Engineer: The target is a polyisoprenoid-binding protein from Alphaproteobacteria: MTFSRINRVLSATTLGAFLLLSACSQAPEATAQAEKVTEKTAAATTYEPIGIPSGTYVMDKEHGYVTFSYSHFGLSNPQLRFRDIDASVQLDAENLENSKVTALIKSASIDSGVDRFDDHLNSDGWFDTAKFPEITFESTGFTRESQTTGKMTGDLTIMGTTKPITFDVTLLKAFDHPMKKSPYMGLEGRGTLLRSDFGLGKYAPNVTDEVSILISGEFGKSE

The starting design is a 92-residue helical minibinder: MSPSDRYIAATFAAMNDAVKENTRRILRRLKAAPSDEAIDDLYDFVMMVFGPADELEEAFERIRRMRRRRGSGSRAEAVDLIDTLLSLLDAA

Here is the predicted structure of the unmutated complex.
């Protein structure tokens, strides 16, 4: 295989990154929820209501974050983000496992903090954002693991390739927002993917194939 | 040794053996089939493997000139740069 095969590999996109830190920084609330779950090993687990109604919750664009990180030779762990995200949760507060999450990311909104690098990432050798302007996620299931945690599965589409992914999701807070006067929830999601799963493993392991993803956002009830 | 060469050499010295061998394999493939597309791939390699860096601006500009000009002269210059990279890698 020669130069043309390398070109096909190079049209793949992703920033190989490794940050496999399980989010042990999940908080005192997660600890309290673990204690409740432990007490119920012999009987069906019953969770408290989350304190907000069923409905459509939309990510506040001023407080929504999708970041990813990889390892650059083990020397650093670059952290990049997408700036333009539309995400929503169709919440079933009585049966959280029926809830649905969708997200749409404008791929050209990638932001490394370095303009030249962003320009390169937009090119047809990487994200090819002129051809693939959108990255999408559609949840396929949610399994609750504690009062505030669970695993969300869904279909992630990058550059026209769709693959399943699992996020560890944490409910950080749910309340009636005193300033917005509407129900709100704070959500965090952590996951990993391999760039090669999307045909995008170019330069692995120089730039790691595994990418860590962190999602954080404030979601307000719109309907 | 130019500032770009020092930066590249230091980066290669930080690579473990598996990463060095993969890097060598990539560079040899680019050298073996010189083409106008190889010049594009050389830019991509330098950008992604070394990252954006002020120390590499002369190298990036050199490759950008090769990309604008194209042709056998630029392909030969790309091979010369690849040979320099291989030499720095072998010395690291």
């Amino acid at each position: 295989m020669t130069f043309s095969r390398i070109n096909r590999v190079l049209s793949a996109t992703t920033l190989g990154a490794f940050l496999l830190l399980s989010a042990c920084s999940q908080a005192p609330e997660a600890t309290a929820q673990a204690e409740k779950v432990t007490e119920k090993t012999a009987a069906a687990t019953t969770y408290e209501p989350i304190g907000i109604p069923s409905g459509t919750y939309v990510m506040d664009k001023e407080h929504g974050y999708v970041t990813f990180s990889y390892s650059h030779f083990g020397l650093s762990n670059p952290q990049l983000r997408f700036r333009d995200i539309d995400a929503s949760v169709q919440l079933d507060a009585e049966n959280l496992e029926n809830s649905k999450v969708t997200a749409l990311i404008k791929s050209a909104s990638i932001d490394s903090g370095v303009d030249r690098f962003d320009d390169h990432l937009n090119s047809d050798g990487w994200f090819d954002t002129a051809k693939f302007p959108e990255i999408t996620f559609e949840s396929t299931g949610f399994t609750r693991e504690s009062q505030t945690t669970g695993k969300m599965t869904g279909d992630l589409t990058i550059m026209g390739t769709t693959k399943p992914i699992t996020f560890d999701v944490t409910l950080l807070k749910a309340f009636d927002h005193p300033m917005k006067k509407s129900p709100y929830m704070g959500l965090e999601g952590r996951g990993t993917l391999l760039r090669s799963d999307f045909g995008l493993g170019k330069y692995a392991p120089n730039v790691t194939d595994e990418v860590s993803i962190l999602i954080s956002g404030e979601f307000g009830k719109s309907e | 040794m130019s500032p770009s060469d020092r930066y590249i050499a230091a980066t290669f010295a930080a690579m473990n053996d598996a990463v060095k061998e993969n890097t060598r394999r990539i560079l040899r493939r680019l050298k073996a089939a010189p083409s106008d597309e190889a010049i594009d791939d050389l830019y991509d390699f330098v950008m992604m493997v070394f990252g954006p860096a002020d120390e590499l601006e002369e190298a990036f500009e050199r490759i950008r000139r090769m990309r604008r000009r194209r042709g056998s002269g630029s392909r030969a210059e790309a091979v010369d740069l690849i040979d320099t990279l291989l030499s720095l890698l072998d010395a690291a």

How does it sit?

Analyst: Binder helix 3 lies against the target's helical F117 and H120 and its loop residues W126 and Y203. Helix 2 follows the target's A204 to N206 loop, helix 1 touches target F73, and helix 4 reaches target R116. All structures and outcomes here are computed, not measured. Each variant is compared with the template, the best design so far.

Engineer: Binder V19, in helix 2, packs against target F73 and N206; A78, in helix 5, has no steady contact. Do V19P and A78L make a stronger or weaker binder?

Analyst: Stronger, by prediction, so this becomes the template. P19 packs against target P205 and N206, and its backbone hydrogen-bonds to N206. Binder M48 also gains target L121. Proline may seat helix 2 better, though the swaps aren't separated and L78 could act through the fold.

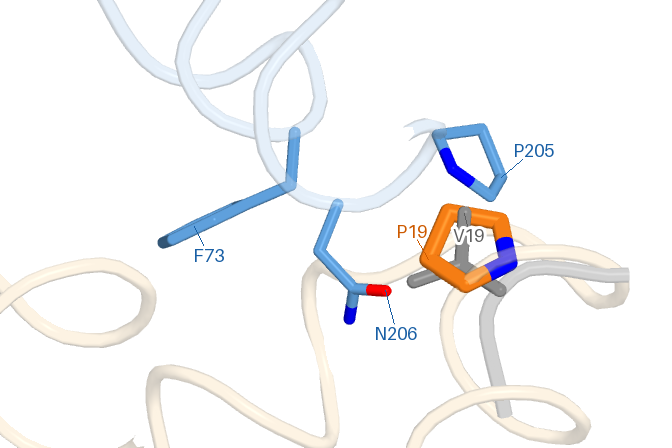
V19P beside target F73, P205 and N206, with the old side chain gray, the new one orange and target residues blue. Here and below, any dashes link polar atoms that lie close in one sampled model; only those that persist from model to model count as bonds in the text.

Engineer: Binder T11 touches target F73. D44, in helix 3, hydrogen-bonds to target H120, W126 and Y203 and forms a salt bridge with K202. After T11M and D44Q, is binding more or less avid?

Analyst: Far less avid, the prediction says, with no reliable bound arrangement. Glutamine is longer and uncharged, so it plausibly disrupts that polar network, but M11 may contribute.

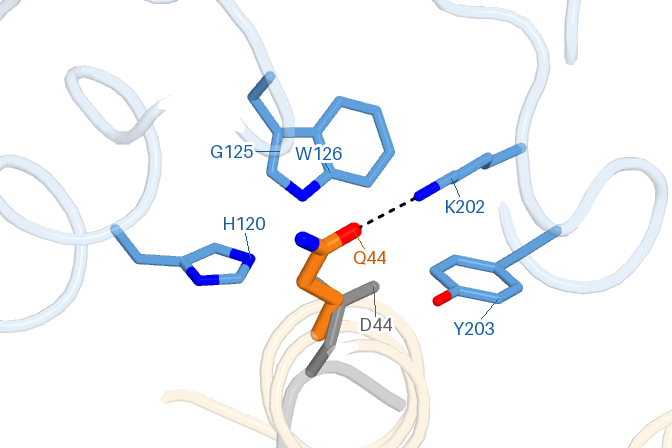
D44Q with target H120, W126, K202 and Y203.

Engineer: In binder helix 3, F45 rests on target Y203, and M47 on R116, F117 and H120. Are F45W and M47F neutral together?

Analyst: No, they're predicted to be very detrimental, and the binder finds no convincing placement. Bulkier, stiffer side chains may crowd this face of the helix.

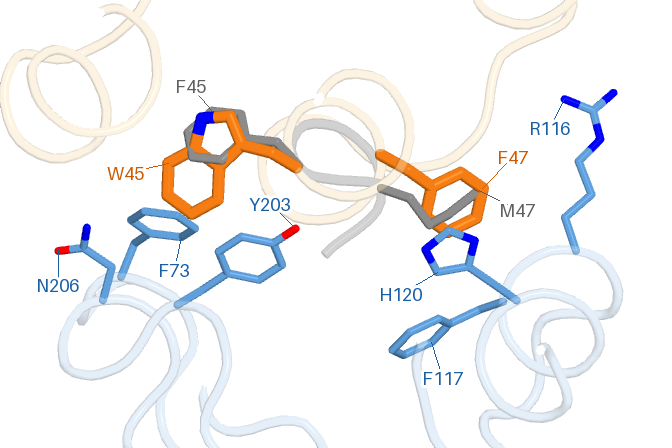
F45W and M47F among target R116, F117, H120 and Y203.

Engineer: Binder D41 only grazes target Y203, a turn from D44 and its polar network. Would D41S with D44E be stronger or weaker?

Analyst: Much weaker in the model, with no dependable docking. Glutamate keeps the charge but reaches farther, which suggests geometry matters at 44, although D41S isn't excluded.

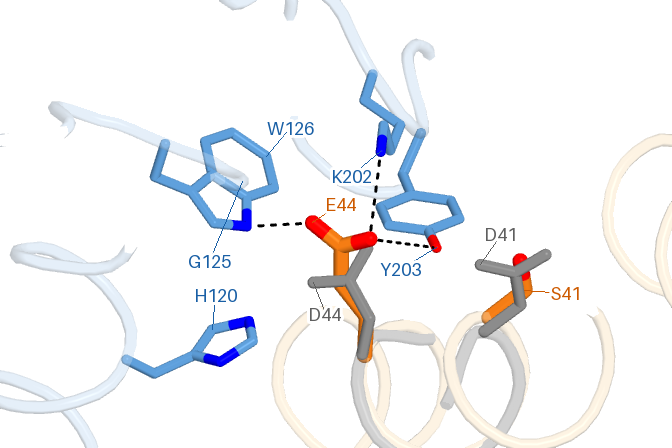
D41S and D44E near target H120, W126, K202 and Y203.

Engineer: Binder F60, in helix 4, packs against target R116. Does F60R bind more or less avidly?

Analyst: More avidly, by prediction, and it joins the template. R60 still packs against R116 despite their like charges. That target arginine trades a salt bridge with binder E57 for one with D54, and a backbone hydrogen bond from A53 for one from P52, while leaving M47. Arginines can stack, and this rearrangement may outweigh the repulsion.

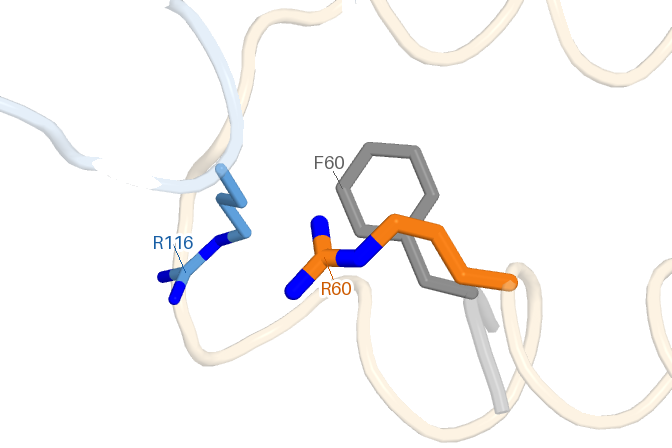
F60R beside target R116.

Engineer: Binder A18, in helix 2, brushes target P205, and loop residue A53 brushes target R116. Are A18L and A53K neutral?

Analyst: No, the computed effect is detrimental. L18 now packs against P205, while K53 still hardly reaches R116. Another positive charge there could be unfavorable, but the contacts don't settle the cause.

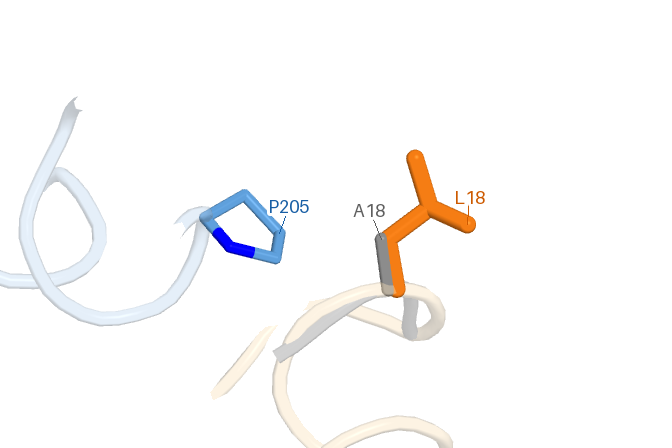
A18L beside target P205.

Engineer: In binder helix 3, A38 has no steady contact and D41 skims target Y203. Stronger or weaker with A38S and D41E?

Analyst: Neither; predicted binding is comparable, and the template stays. S38 remains clear of the target and E41 remains marginal, which probably explains the tolerance.

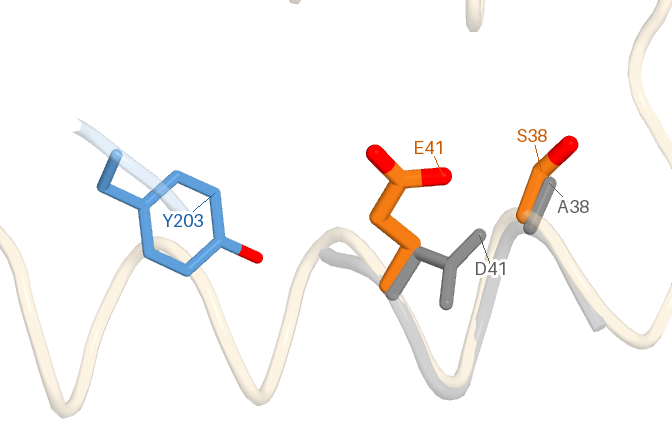
A38S and D41E, shown with target Y203.

Engineer: Binder M1, at the N-terminus, makes no lasting contact. More or less avid after M1S?

Analyst: Apparently neither; modelled binding looks unchanged. Serine doesn't engage the target either, so the template is kept.

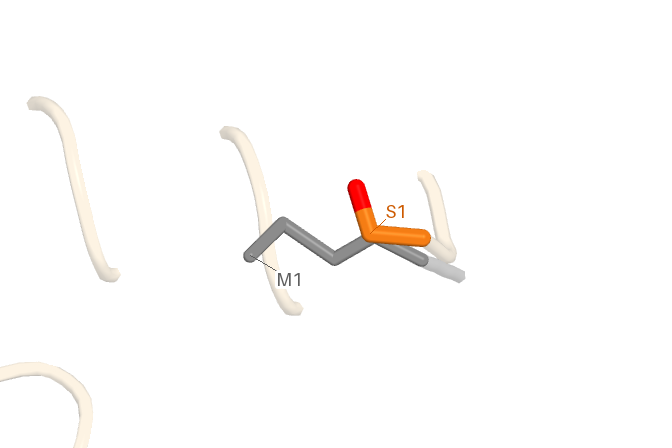
M1S, with no target residue close enough to draw.

Engineer: Binder Y43 packs against target H120, beside D44 and its bonds to H120, W126, K202 and Y203. Are Y43M and D44V neutral?

Analyst: No, they're predicted to be severely detrimental, leaving no trustworthy complex. Valine can supply neither side-chain hydrogen bonds nor a salt bridge, and losing the tyrosine ring may add to the cost.

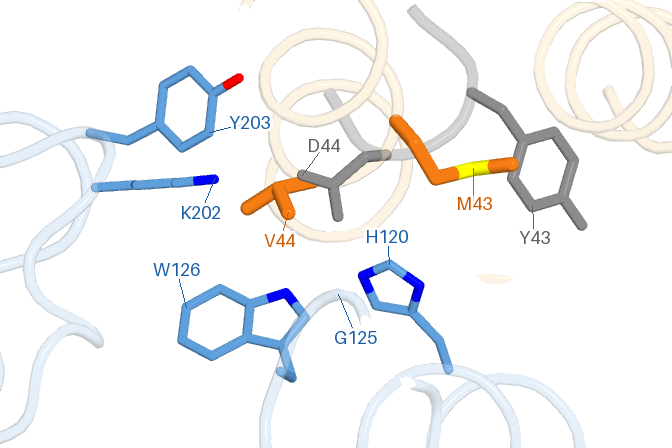
Y43M and D44V near target H120, W126, K202 and Y203.

Engineer: Binder T11 sits against target F73, and R60 against target R116. Would T11S with R60I be stronger or weaker?

Analyst: Weaker, as modelled. S11 keeps F73, but I60 scarcely reaches R116, and binder P52 loses its packing and hydrogen bond there. Binder P19 also leaves F73. The shorter isoleucine may fail to support R116, though both swaps could matter.

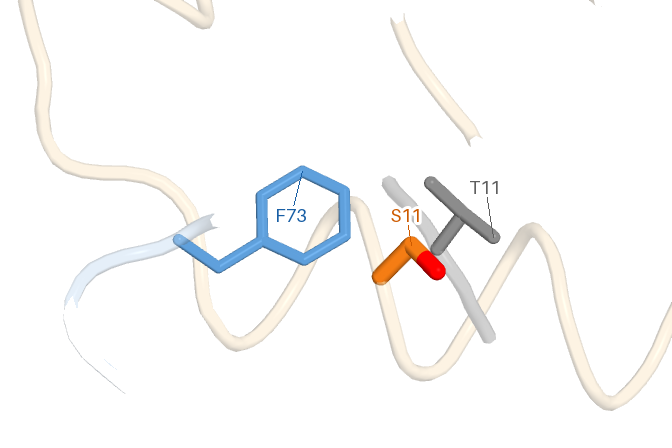
T11S beside target F73.

Engineer: Binder T23, in helix 2, hydrogen-bonds to target N206, and D54, in helix 4, pairs with target R116. More or less avid after T23N and D54E?

Analyst: Much less avid, by prediction. N23 loses N206 and only grazes target F73, while E54 loses the salt bridge. Binder P19 and N22 also lose their hydrogen bonds to N206. Both replacements are longer, and may overshoot closely spaced partners.

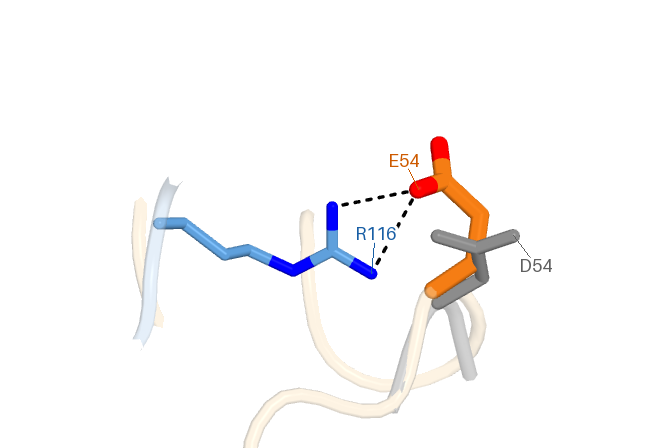
D54E beside target R116.

Engineer: Again binder T23, bonded to target N206, now with R75, which has no steady contact from helix 5. Are T23S and R75Y neutral?

Analyst: No, they're predicted to be beneficial, and both enter the template. S23 keeps the hydrogen bond, and Y75 stays off the target. A smaller hydroxyl side chain may fit more easily, but the contacts don't explain the gain or show which swap provides it.

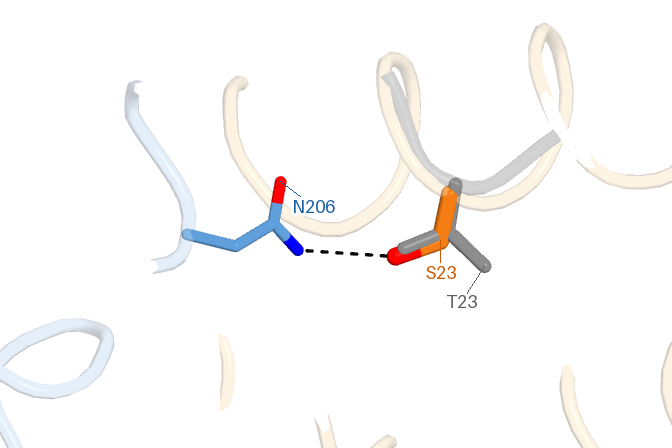
T23S beside target N206.

Engineer: Binder M48, in helix 3, nestles among target F117, H120, L121, W126 and Y203. Is M48F stronger or weaker?

Analyst: Far weaker, the model predicts. F48 keeps those neighbors and even adds a backbone hydrogen bond to target H72, so lost contacts aren't the explanation. Flexible methionine probably fits this largely aromatic pocket better than a rigid ring does.

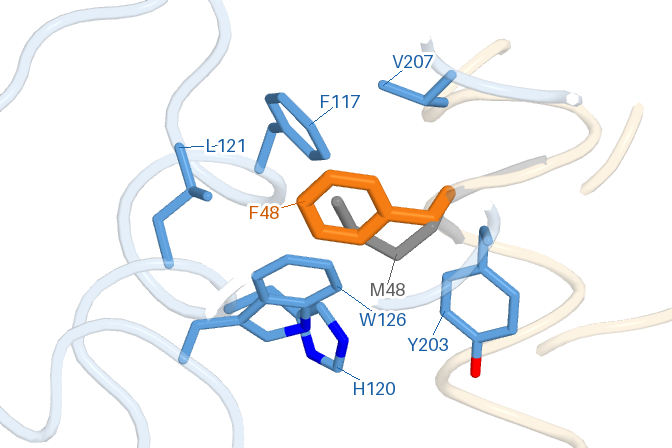
M48F among target F117, H120, L121, W126 and Y203.

Engineer: Binder D44 holds its polar network, and M47 now lies on target F117 and H120. More or less avid with D44N and M47F?

Analyst: Less avid, by prediction. N44 keeps hydrogen bonds to target H120 and Y203 and adds one to the G125 backbone, but loses W126 and the K202 salt bridge. F47 adds target R116, while binder M48 loses H120. The missing charge is a plausible cause, though not isolated. This complex still forms with F47, hinting that F45W mattered in the earlier pair.

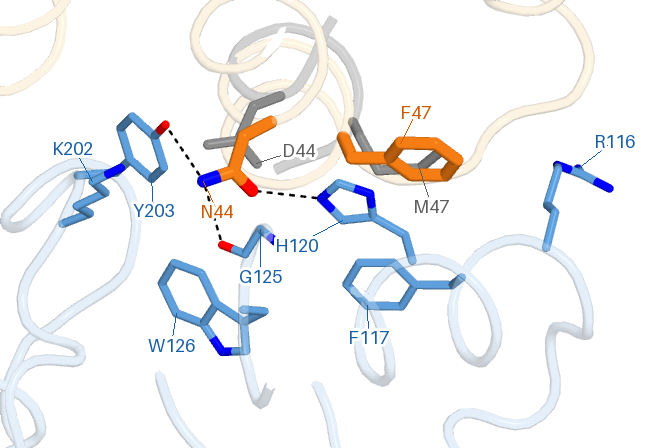
D44N and M47F among target R116, F117, H120, G125, W126, K202 and Y203.

Engineer: Binder F45 packs on target Y203 and hydrogen-bonds to it through the backbone. V49 touches target Y203 and N206, its backbone bonded to H72. Are F45I and V49L neutral?

Analyst: No, they're expected to be detrimental. L49 keeps the same partners, while I45 still packs on Y203 but loses the hydrogen bond. Trading a ring for a branched side chain may shift that fit, though the larger leucine could contribute.

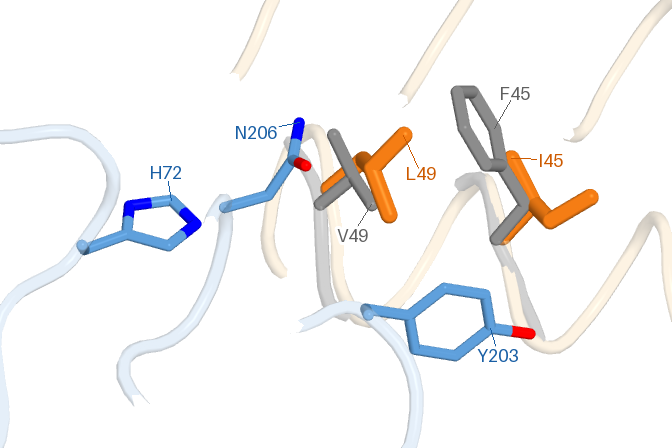
F45I and V49L with target H72, Y203 and N206.

Engineer: With S23 and Y75 in the template, binder T11 still touches target F73, and R60 target R116. Are T11S and R60I stronger or weaker here?

Analyst: Much weaker in this prediction. S11 retains F73, but I60 has no steady contact. Again binder P52 loses R116 and P19 loses F73. The repetition supports a role for R60 in organizing that edge, without clearing T11S.

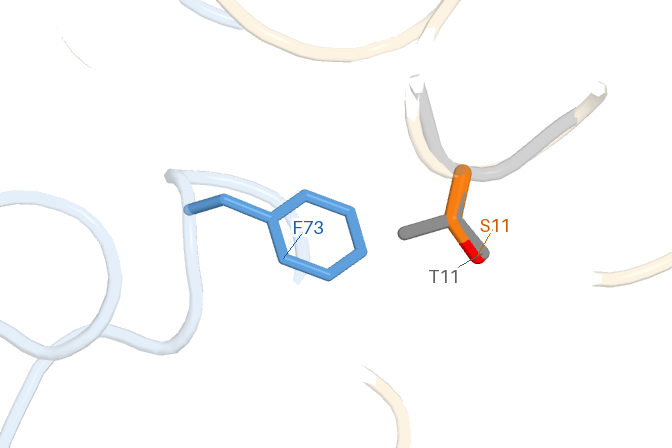
T11S beside target F73, with the old binder laid onto the new pose.

Engineer: Binder P19 packs against target F73, P205 and N206, with a backbone hydrogen bond to N206, and R60 lies against target R116. More or less avid after P19G and R60Y?

Analyst: Far less avid, as computed. G19 hardly meets N206, and binder N22 loses its hold on P205 and N206. Y60 packs against R116, which returns to binder E57 and loses its hydrogen bond with P52. Glycine likely loosens helix 2, while tyrosine seems to undo the arrangement seen with R60.

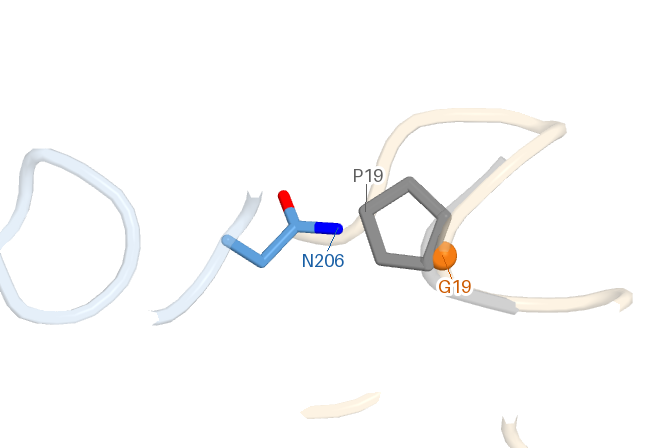
P19G beside target N206, with the old binder laid onto the new pose.

Engineer: Binder loop residue M15 touches target F73. N22, in helix 2, packs on target P205 and hydrogen-bonds to N206 and the A204 backbone. Are M15Y and N22V neutral?

Analyst: No, they're predicted to be strongly detrimental, with no credible binding position. Valine cannot replace the amide's hydrogen bonds, and tyrosine might also crowd F73.

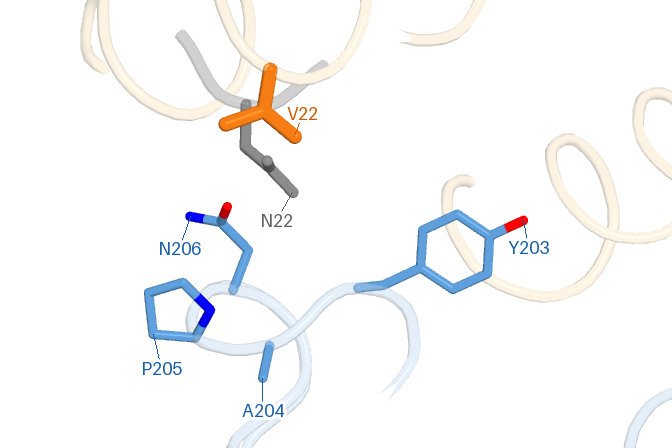
N22V near target A204, P205 and N206.

Engineer: Which design comes out best overall?

Analyst: The template carrying V19P, T23S, F60R, R75Y and A78L, predicted to bind far better than the start, with a confidently modelled interface: MSPSDRYIAATFAAMNDAPKENSRRILRRLKAAPSDEAIDDLYDFVMMVFGPADELEEARERIRRMRRRRGSGSYAELVDLIDTLLSLLDAA

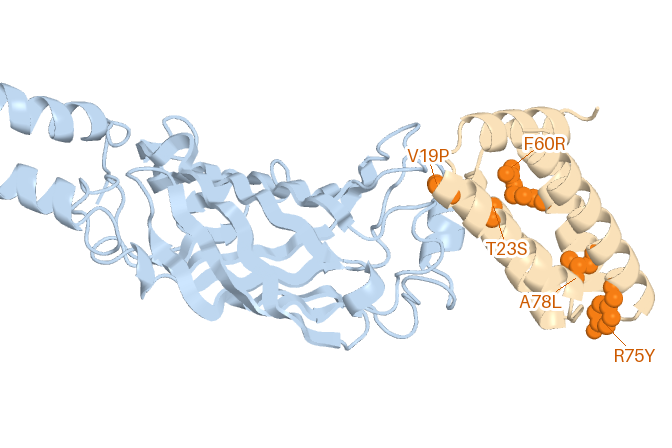
The final complex, with the target pale blue, the binder pale orange and side chains that differ from the start as orange spheres.

Engineer: What does this target want from a binder?

Analyst: The predictions favor a closely fitted helix 3. That means a short, negative D44 among target H120, W126, K202 and Y203, flexible M48 in the aromatic pocket, and Y43, F45, M47 and V49 packing around them. Along the target's A204 to N206 loop, they favor compact, rigid P19, an amide at 22 and a small hydroxyl at 23. Binder T11 and M15 cover target F73, while target R116 is best served by R60 alongside P52 and D54.

They disfavor a ring in place of M48, and variants that lengthen or neutralize D44, strip the polar groups facing N206, or put glycine at 19 or isoleucine at 60. Positions 1, 38 and 41 appear tolerant. Only F60R and M48F tie a predicted change in binding to a single swap, so the other preferences are inferences from paired swaps and contacts.